Q: What chemical problem does this site pose?

A: The target, a RelE/StbE family mRNA interferase toxin from Roseateles aquatilis, offers a helical surface rich in acidic side chains, with a tryptophan and an arginine among them. A binder must accommodate both the charges and the greasy ring. Every structure and outcome here is a computed prediction, plausible but unmeasured.

Q: The target sequence is: MPAPRSVEWEESAEDLLAEILWRIRCDNEIAAERLNDDILSKLSIAACFPALYRESRRIEGAREIVVRPNFFVVYQVMPATIRVIDVVHARRDWPNPPAPSH

The starting 66-residue minibinder is: MSPAERRRVRTRELKKEARELLQESFSLRKEERANPGDERIRAGANERVAWINARLDEIEAELARL

Predicted complex (target, then binder):
């Protein structure tokens, strides 16, 4: 049996997660921690079963994990990894103005 | 290095620090919950998390100015 894929993160996606967790944490530390854990757990599942989660309507060739009703993680399936390319918090980021570019 | 490039480097550094501080705060709270009644762990976590929260506020303010 081939080894499960590892999880890798685009730096921009990792930054977005941190910003979102920071905002949630200001109101509820436990909620932020649980969201972080749930995201990592679902990505671990996606690494084992890359086609389990739905195809993205937003990014061709990508898949989406619905972590909360208004919170999505977007990843691409690569030969040896799954690559997290976006984290979306719909209340504040969708369809809001894009994040500043570097 | 150009001013825009310096801003990008500083932004990256601050975001990296924020990510690390957030994960540290989660770990401290997990340790606290795993050791109920241990006043030393609770006091240490509270002190460190308070510092982390203040630092995260500073980072957010600086990022807004870049």
């Amino acid at each position: 049996m081939p080894a499960p894929r590892s999880v890798e993160w685009e730096e921009s996606a990792e930054d977005l997660l941190a910003e979102i967790l920071w905002r949630i944490r200001c109101d509820n530390e436990i909620a932020a921690e649980r969201l972080n854990d749930d995201i990592l757990s679902k990505l671990s599942i996606a690494a084992c079963f890359p086609a389990l989660y739905r195809e993205s309507r937003r990014i061709e060739g990508a898949r989406e994990i619905v972590v909360r009703p208004n919170f999505f993680v977007v990843y691409q399936v690569m030969p040896a990894t799954i690559r997290v390319i976006d984290v979306v918090h719909a209340r504040r980021d969708w369809p809001n103005p894009p994040a500043p570019s570097h | 290095m150009s001013p825009a490039e310096r801003r990008r480097v500083r932004t990256r550094e601050l975001k990296k620090e924020a990510r690390e501080l957030l994960q540290e705060s989660f770990s401290l709270r997990k340790e606290e919950r795993a050791n109920p009644g241990d006043e030393r762990i609770r006091a240490g976590a509270n002190e460190r998390v308070a510092w982390i929260n203040a630092r995260l506020d500073e980072i957010e303010a600086e990022l807004a100015r870049l």

How do they meet?

A: The binder's first helix runs along the site, pairing basic residues with target acids and resting Phe26 on target Leu21, Ala32, Glu33 and Asn36. Its second helix reaches target Trp22 and Arg25.

Q: Is K15T+R19K predicted to favour binding or disfavour it?

A: Disfavour it. Binder Lys19 keeps the arginine's salt bridges to target Glu14 and Asp15, but Thr15 loses the lysine's packing on Asp15, perhaps for lack of reach. The starting design remains the current lead.

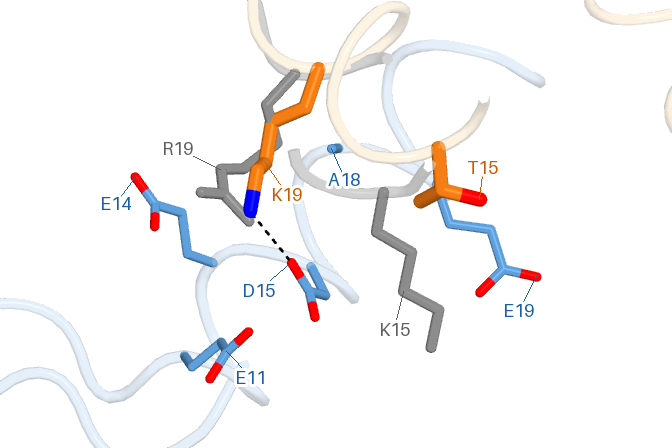
R19K and K15T near target Glu11, Glu14, Asp15, Ala18 and Glu19, with old side chains gray, new ones orange and target residues blue. These views use one predicted model apiece and draw its polar contacts as dashes; some don't hold up in repeat predictions, and the text doesn't count them.

Q: What is the prediction for K30Q+I52L: tighter, looser or the same binding?

A: Looser. Binder Lys30 packs on target Glu33 and pairs with Asp37, while neutral Gln30 holds neither. Leu52 also gives up a faint contact with target Arg25.

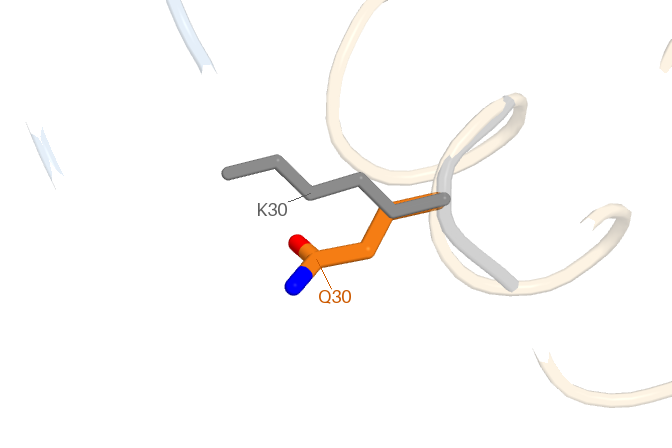
K30Q, with the old binder laid onto the new pose and no target residue close enough to draw.

Q: Is K15V+K30L expected to help binding, hinder it, or neither?

A: Hinder it greatly, leaving no reliable pose. Lysines facing target Asp15 and Asp37 become hydrocarbons, which probably suit that acidic surface poorly.

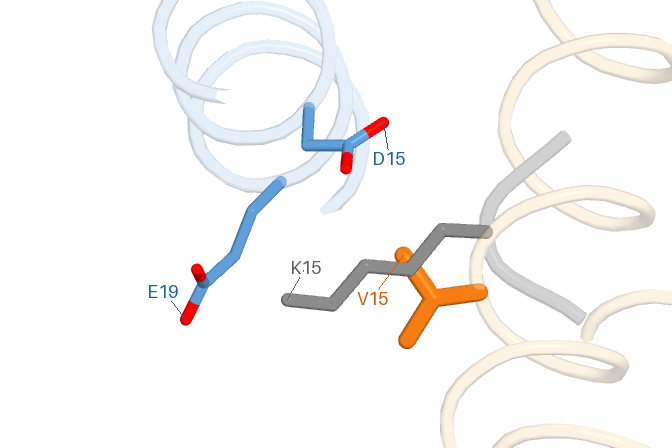
K15V near target Asp15 and Glu19.

Q: Describe the change in predicted affinity from S25A+V49N.

A: It rises sharply, and this variant becomes the current lead. Binder Ala25 loses the serine's hydrogen bond to target Arg25, and Asn49, like the valine, only grazes that arginine. These contacts do not explain the gain, though alanine generally stabilises helices.

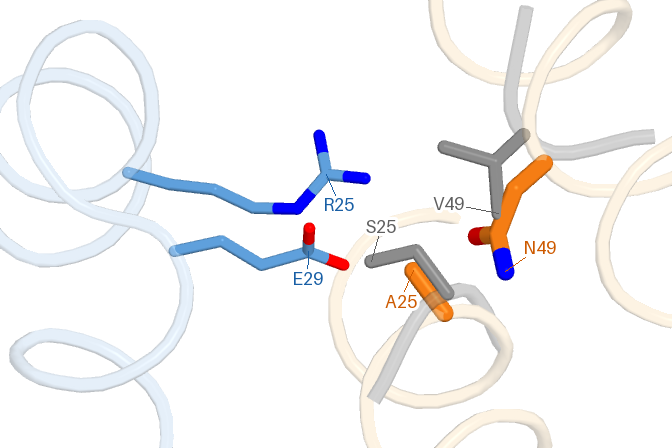
S25A and V49N near target Arg25 and Glu29.

Q: Is the target predicted to be bound less tightly after R12E+E60R?

A: Yes, much less tightly. Binder Arg12 forms a salt bridge with target Glu11, whereas Glu12 sets acid beside acid, a likely penalty. Position 60 packs on target Trp22 with either side chain.

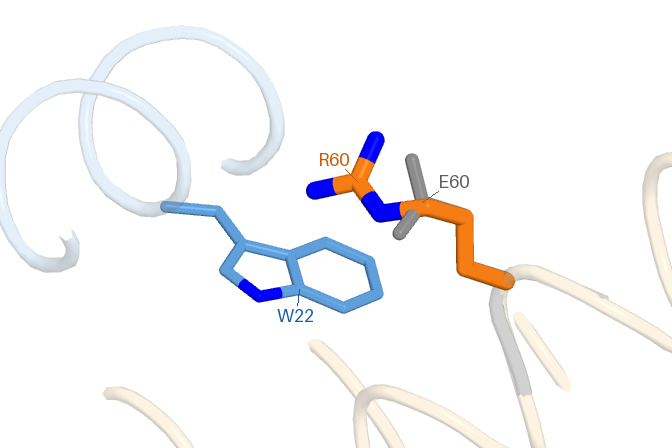
E60R near target Trp22, with the old binder laid onto the new pose.

Q: Does N49Q+N53L favour or disfavour modelled binding?

A: It strongly disfavours it, and the pose becomes uncertain. Leucine's side chain cannot reproduce the hydrogen bond from binder Asn53 to target Arg25, and Gln49 adds length nearby. Either could matter.

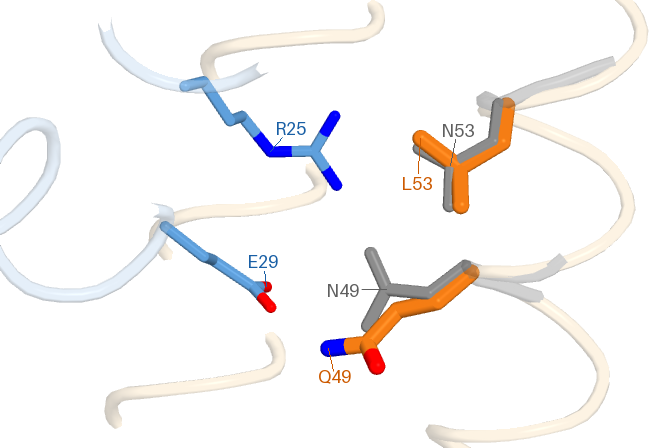
N53L and N49Q near target Arg25 and Glu29, with the variant laid onto the earlier pose.

Q: And A25I+R33D: predicted tighter, looser or the same?

A: Much looser, with no dependable placement. Aspartate would repel target Glu33, the salt-bridge partner of binder Arg33, and branched Ile25 may crowd target Arg25.

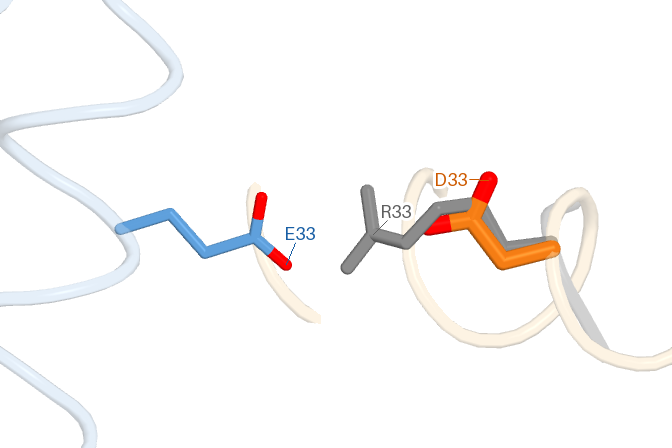
R33D near target Glu33.

Q: Is K15S+L56I a help, a hindrance or neither for predicted binding?

A: A hindrance. Binder position 15 only brushes target Asp15 before and after. Ile56 still packs on target Trp22, but binder Ile59 and Glu60 leave the ring, a possible cost despite a new hydrogen bond from Asn49 to target Arg25.

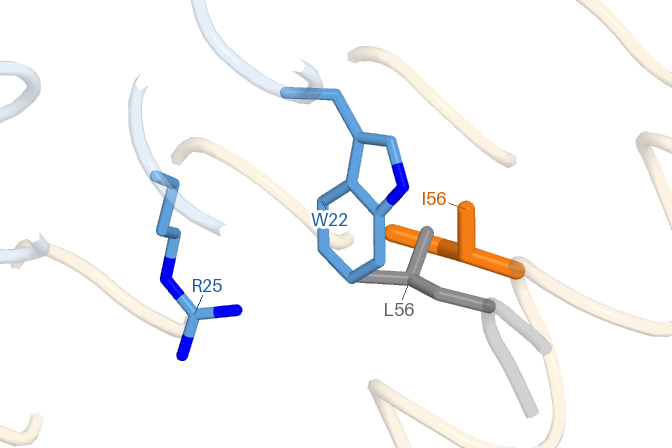
L56I near target Trp22 and Arg25.

Q: What happens to predicted affinity with L22F+R33E?

A: It falls steeply, and no convincing pose remains. Binder Leu22 fits against target Ala18 and Trp22, where phenylalanine may be too bulky. Binder position 33 again brings an acid to target Glu33.

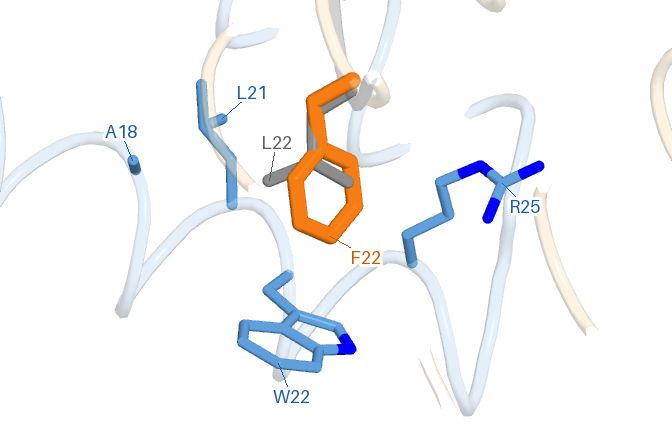
L22F near target Ala18, Leu21, Trp22 and Arg25, with the variant laid onto the earlier pose.

Q: Should we expect the target to be held less tightly after R19N+N49Y?

A: Yes, far less, with the placement in doubt. Short, neutral Asn19 cannot replace the arginine's salt bridges to target Glu14 and Asp15, and Tyr49 introduces a large ring near target Arg25.

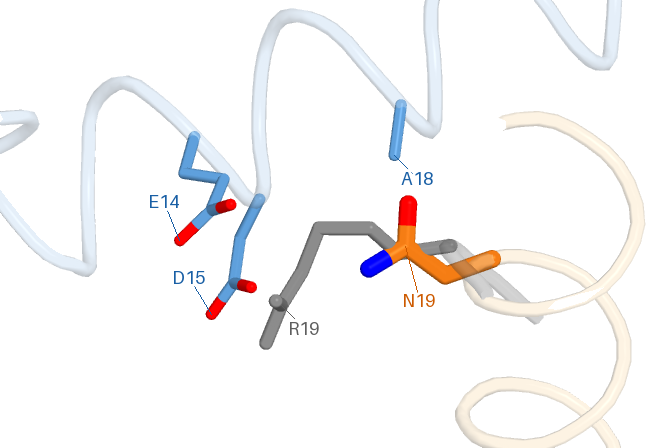
R19N near target Glu14, Asp15 and Ala18.

Q: Is A18E+L56H expected to favour binding or disfavour it?

A: Favour it, making this the current lead. Binder position 18 trades packing on target Trp22 for a backbone-mediated hydrogen bond to it, while His56 packs on the ring as leucine does. Elsewhere, binder Asn49 bonds to target Arg25, and Lys15 and Leu22 gain packing.

Binder Ile59 and Glu60 leave Trp22 here too, so that loss need not be harmful, and Gln23 releases target Asn36. The new polar contact at Trp22 may contribute, but neither replacement can be credited alone.

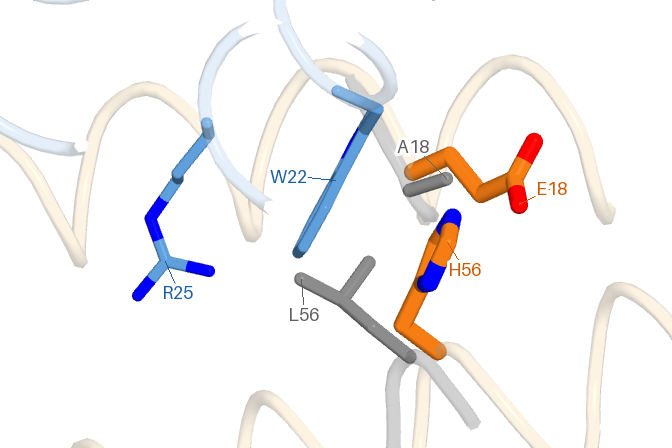
L56H and A18E near target Trp22 and Arg25.

Q: What is the computed verdict on R29V+K30R: tighter, looser or the same?

A: About the same, so the current lead stays. Binder Val29 swaps a salt bridge with target Glu29 for packing on Glu29, Ile30 and Glu33. Binder Arg30 pairs with target Glu33 instead of Asp37, and Arg33 ends up near target Arg34, a like charge. Gains and losses may cancel.

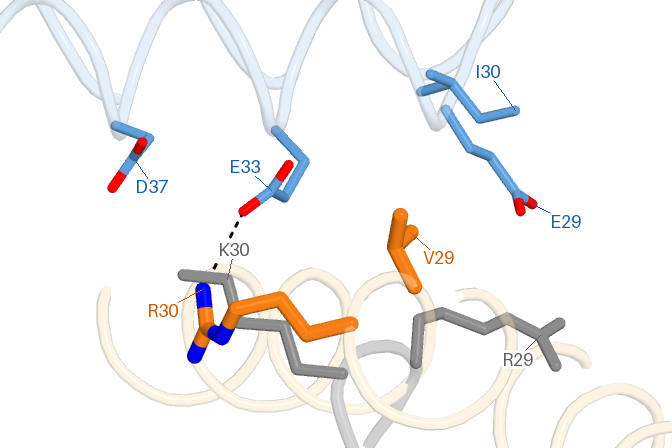
R29V and K30R near target Glu29, Ile30, Glu33 and Asp37.

Q: Would R29F+I52L help or hinder predicted binding, or do neither?

A: Hinder it severely, with no trustworthy pose. Phe29 cannot form a salt bridge with target Glu29, but neither can valine, so bulk is a likelier problem. Leu52 may also disturb the packing of binder Ile52 on target Trp22.

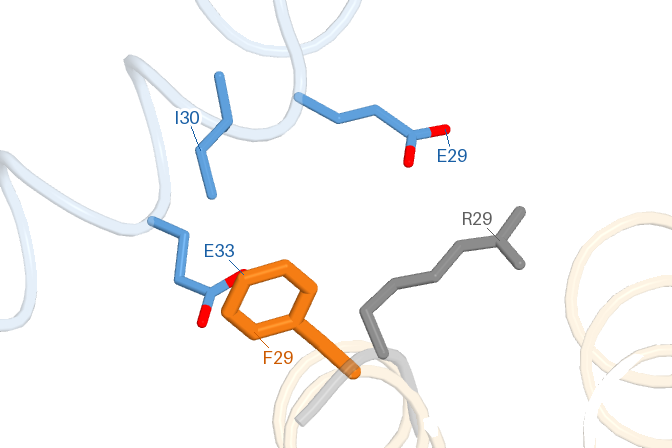
R29F near target Glu29, Ile30 and Glu33, with the variant laid onto the earlier pose.

Q: How does predicted affinity respond to F26L+N49W?

A: It drops sharply, and the binder finds no clear position. Leucine may underfill the patch that Phe26 covers, from target Leu21 to Asn36, while bulky Trp49 replaces a hydrogen-bond partner of target Arg25.

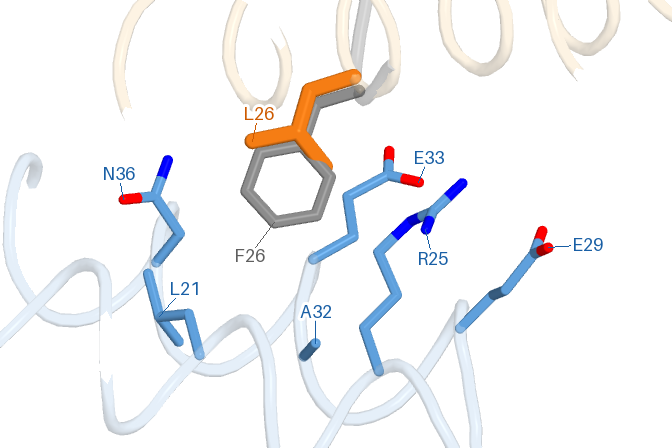
F26L near target Leu21, Arg25, Glu29, Ala32, Glu33 and Asn36, with the variant laid onto the earlier pose.

Q: Is the modelled binding less tight after K15E+R29H?

A: Yes, by a wide margin, and the pose is unresolved. Binder Glu15 would face the like charge of target Asp15, and His29 substitutes a mostly neutral ring for the arginine paired with target Glu29.

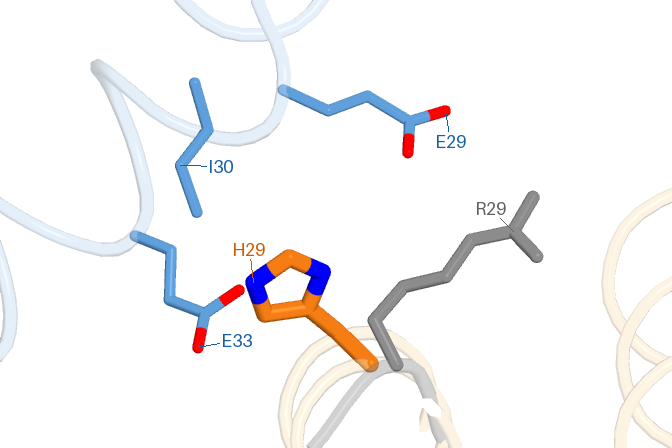
R29H near target Glu29, Ile30 and Glu33, with the variant laid onto the earlier pose.

Q: Does the prediction favour or disfavour binding with K15R+H56L?

A: It heavily disfavours it. Binder Arg15 gains a salt bridge with target Glu19, and Leu56 still packs on target Trp22. Yet binder Glu18 and Ile52 lose their hold on Trp22, and Asn49 its bond to target Arg25. Those losses may outweigh the new bridge and the restored contacts of binder Gln23 and Glu60.

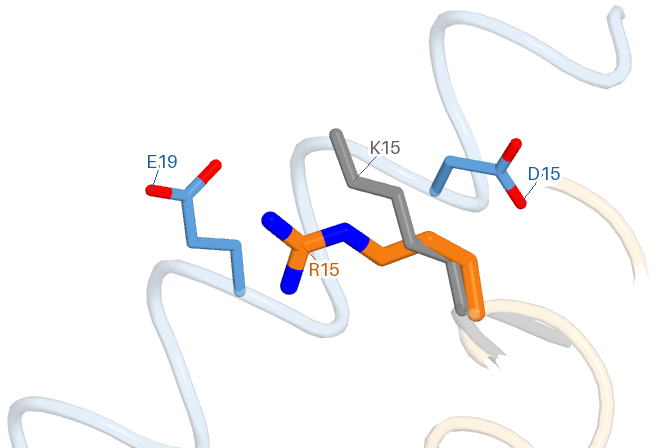
K15R near target Asp15 and Glu19, with the old binder laid onto the new pose.

Q: For R12Q+K30E, is predicted binding tighter, looser or the same?

A: Looser. Binder Gln12 loses the salt bridge to target Glu11, and Glu30 turns attraction to target Asp37 into likely repulsion. Binder Arg19 picks up Glu11, apparently without making up the difference.

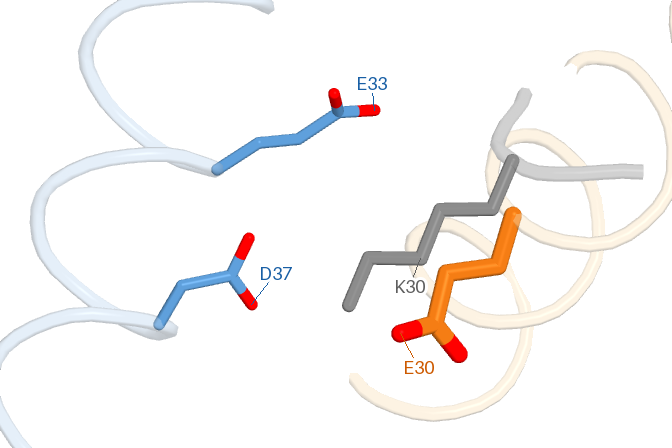
K30E near target Glu33 and Asp37.

Q: Which design comes out best overall?

A: The one carrying S25A+V49N and A18E+L56H, with a confidently modelled interface and predicted binding far better than the start.

Its sequence is: MSPAERRRVRTRELKKEERELLQEAFSLRKEERANPGDERIRAGANERNAWINARHDEIEAELARL

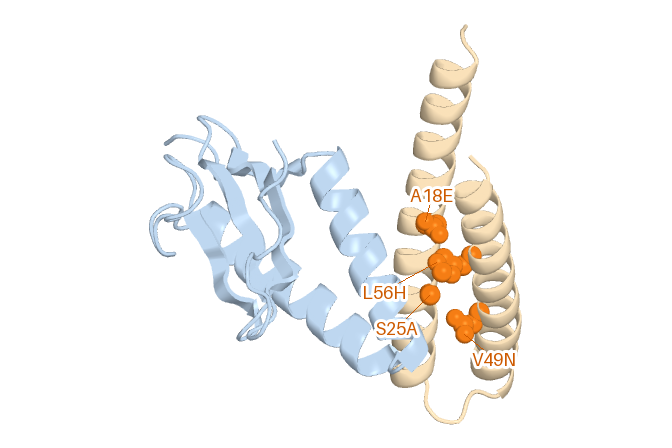
The final complex, with the target pale blue, the binder pale orange and side chains that differ from the start as orange spheres.

Q: What does this target want from a binder?

A: The predictions favour long, basic side chains at binder positions 12, 15, 19, 30 and 33, facing the target's acids. At position 29, arginine serves, as does valine alongside Arg30. Between the charged ends, they favour Phe26 on the patch around target Leu21 and Ala32, with binder Leu21, Leu22, Ile52 and His56 against target Trp22 and Glu18 hydrogen-bonded to it. Near target Arg25, they favour a small Ala25 and the compact amides of Asn49 and Asn53.

They argue against acids at binder positions 12, 15, 30 and 33, rings at 22 and 29, and anything larger than asparagine at 49. Because replacements come in pairs throughout, each single-position preference remains an inference.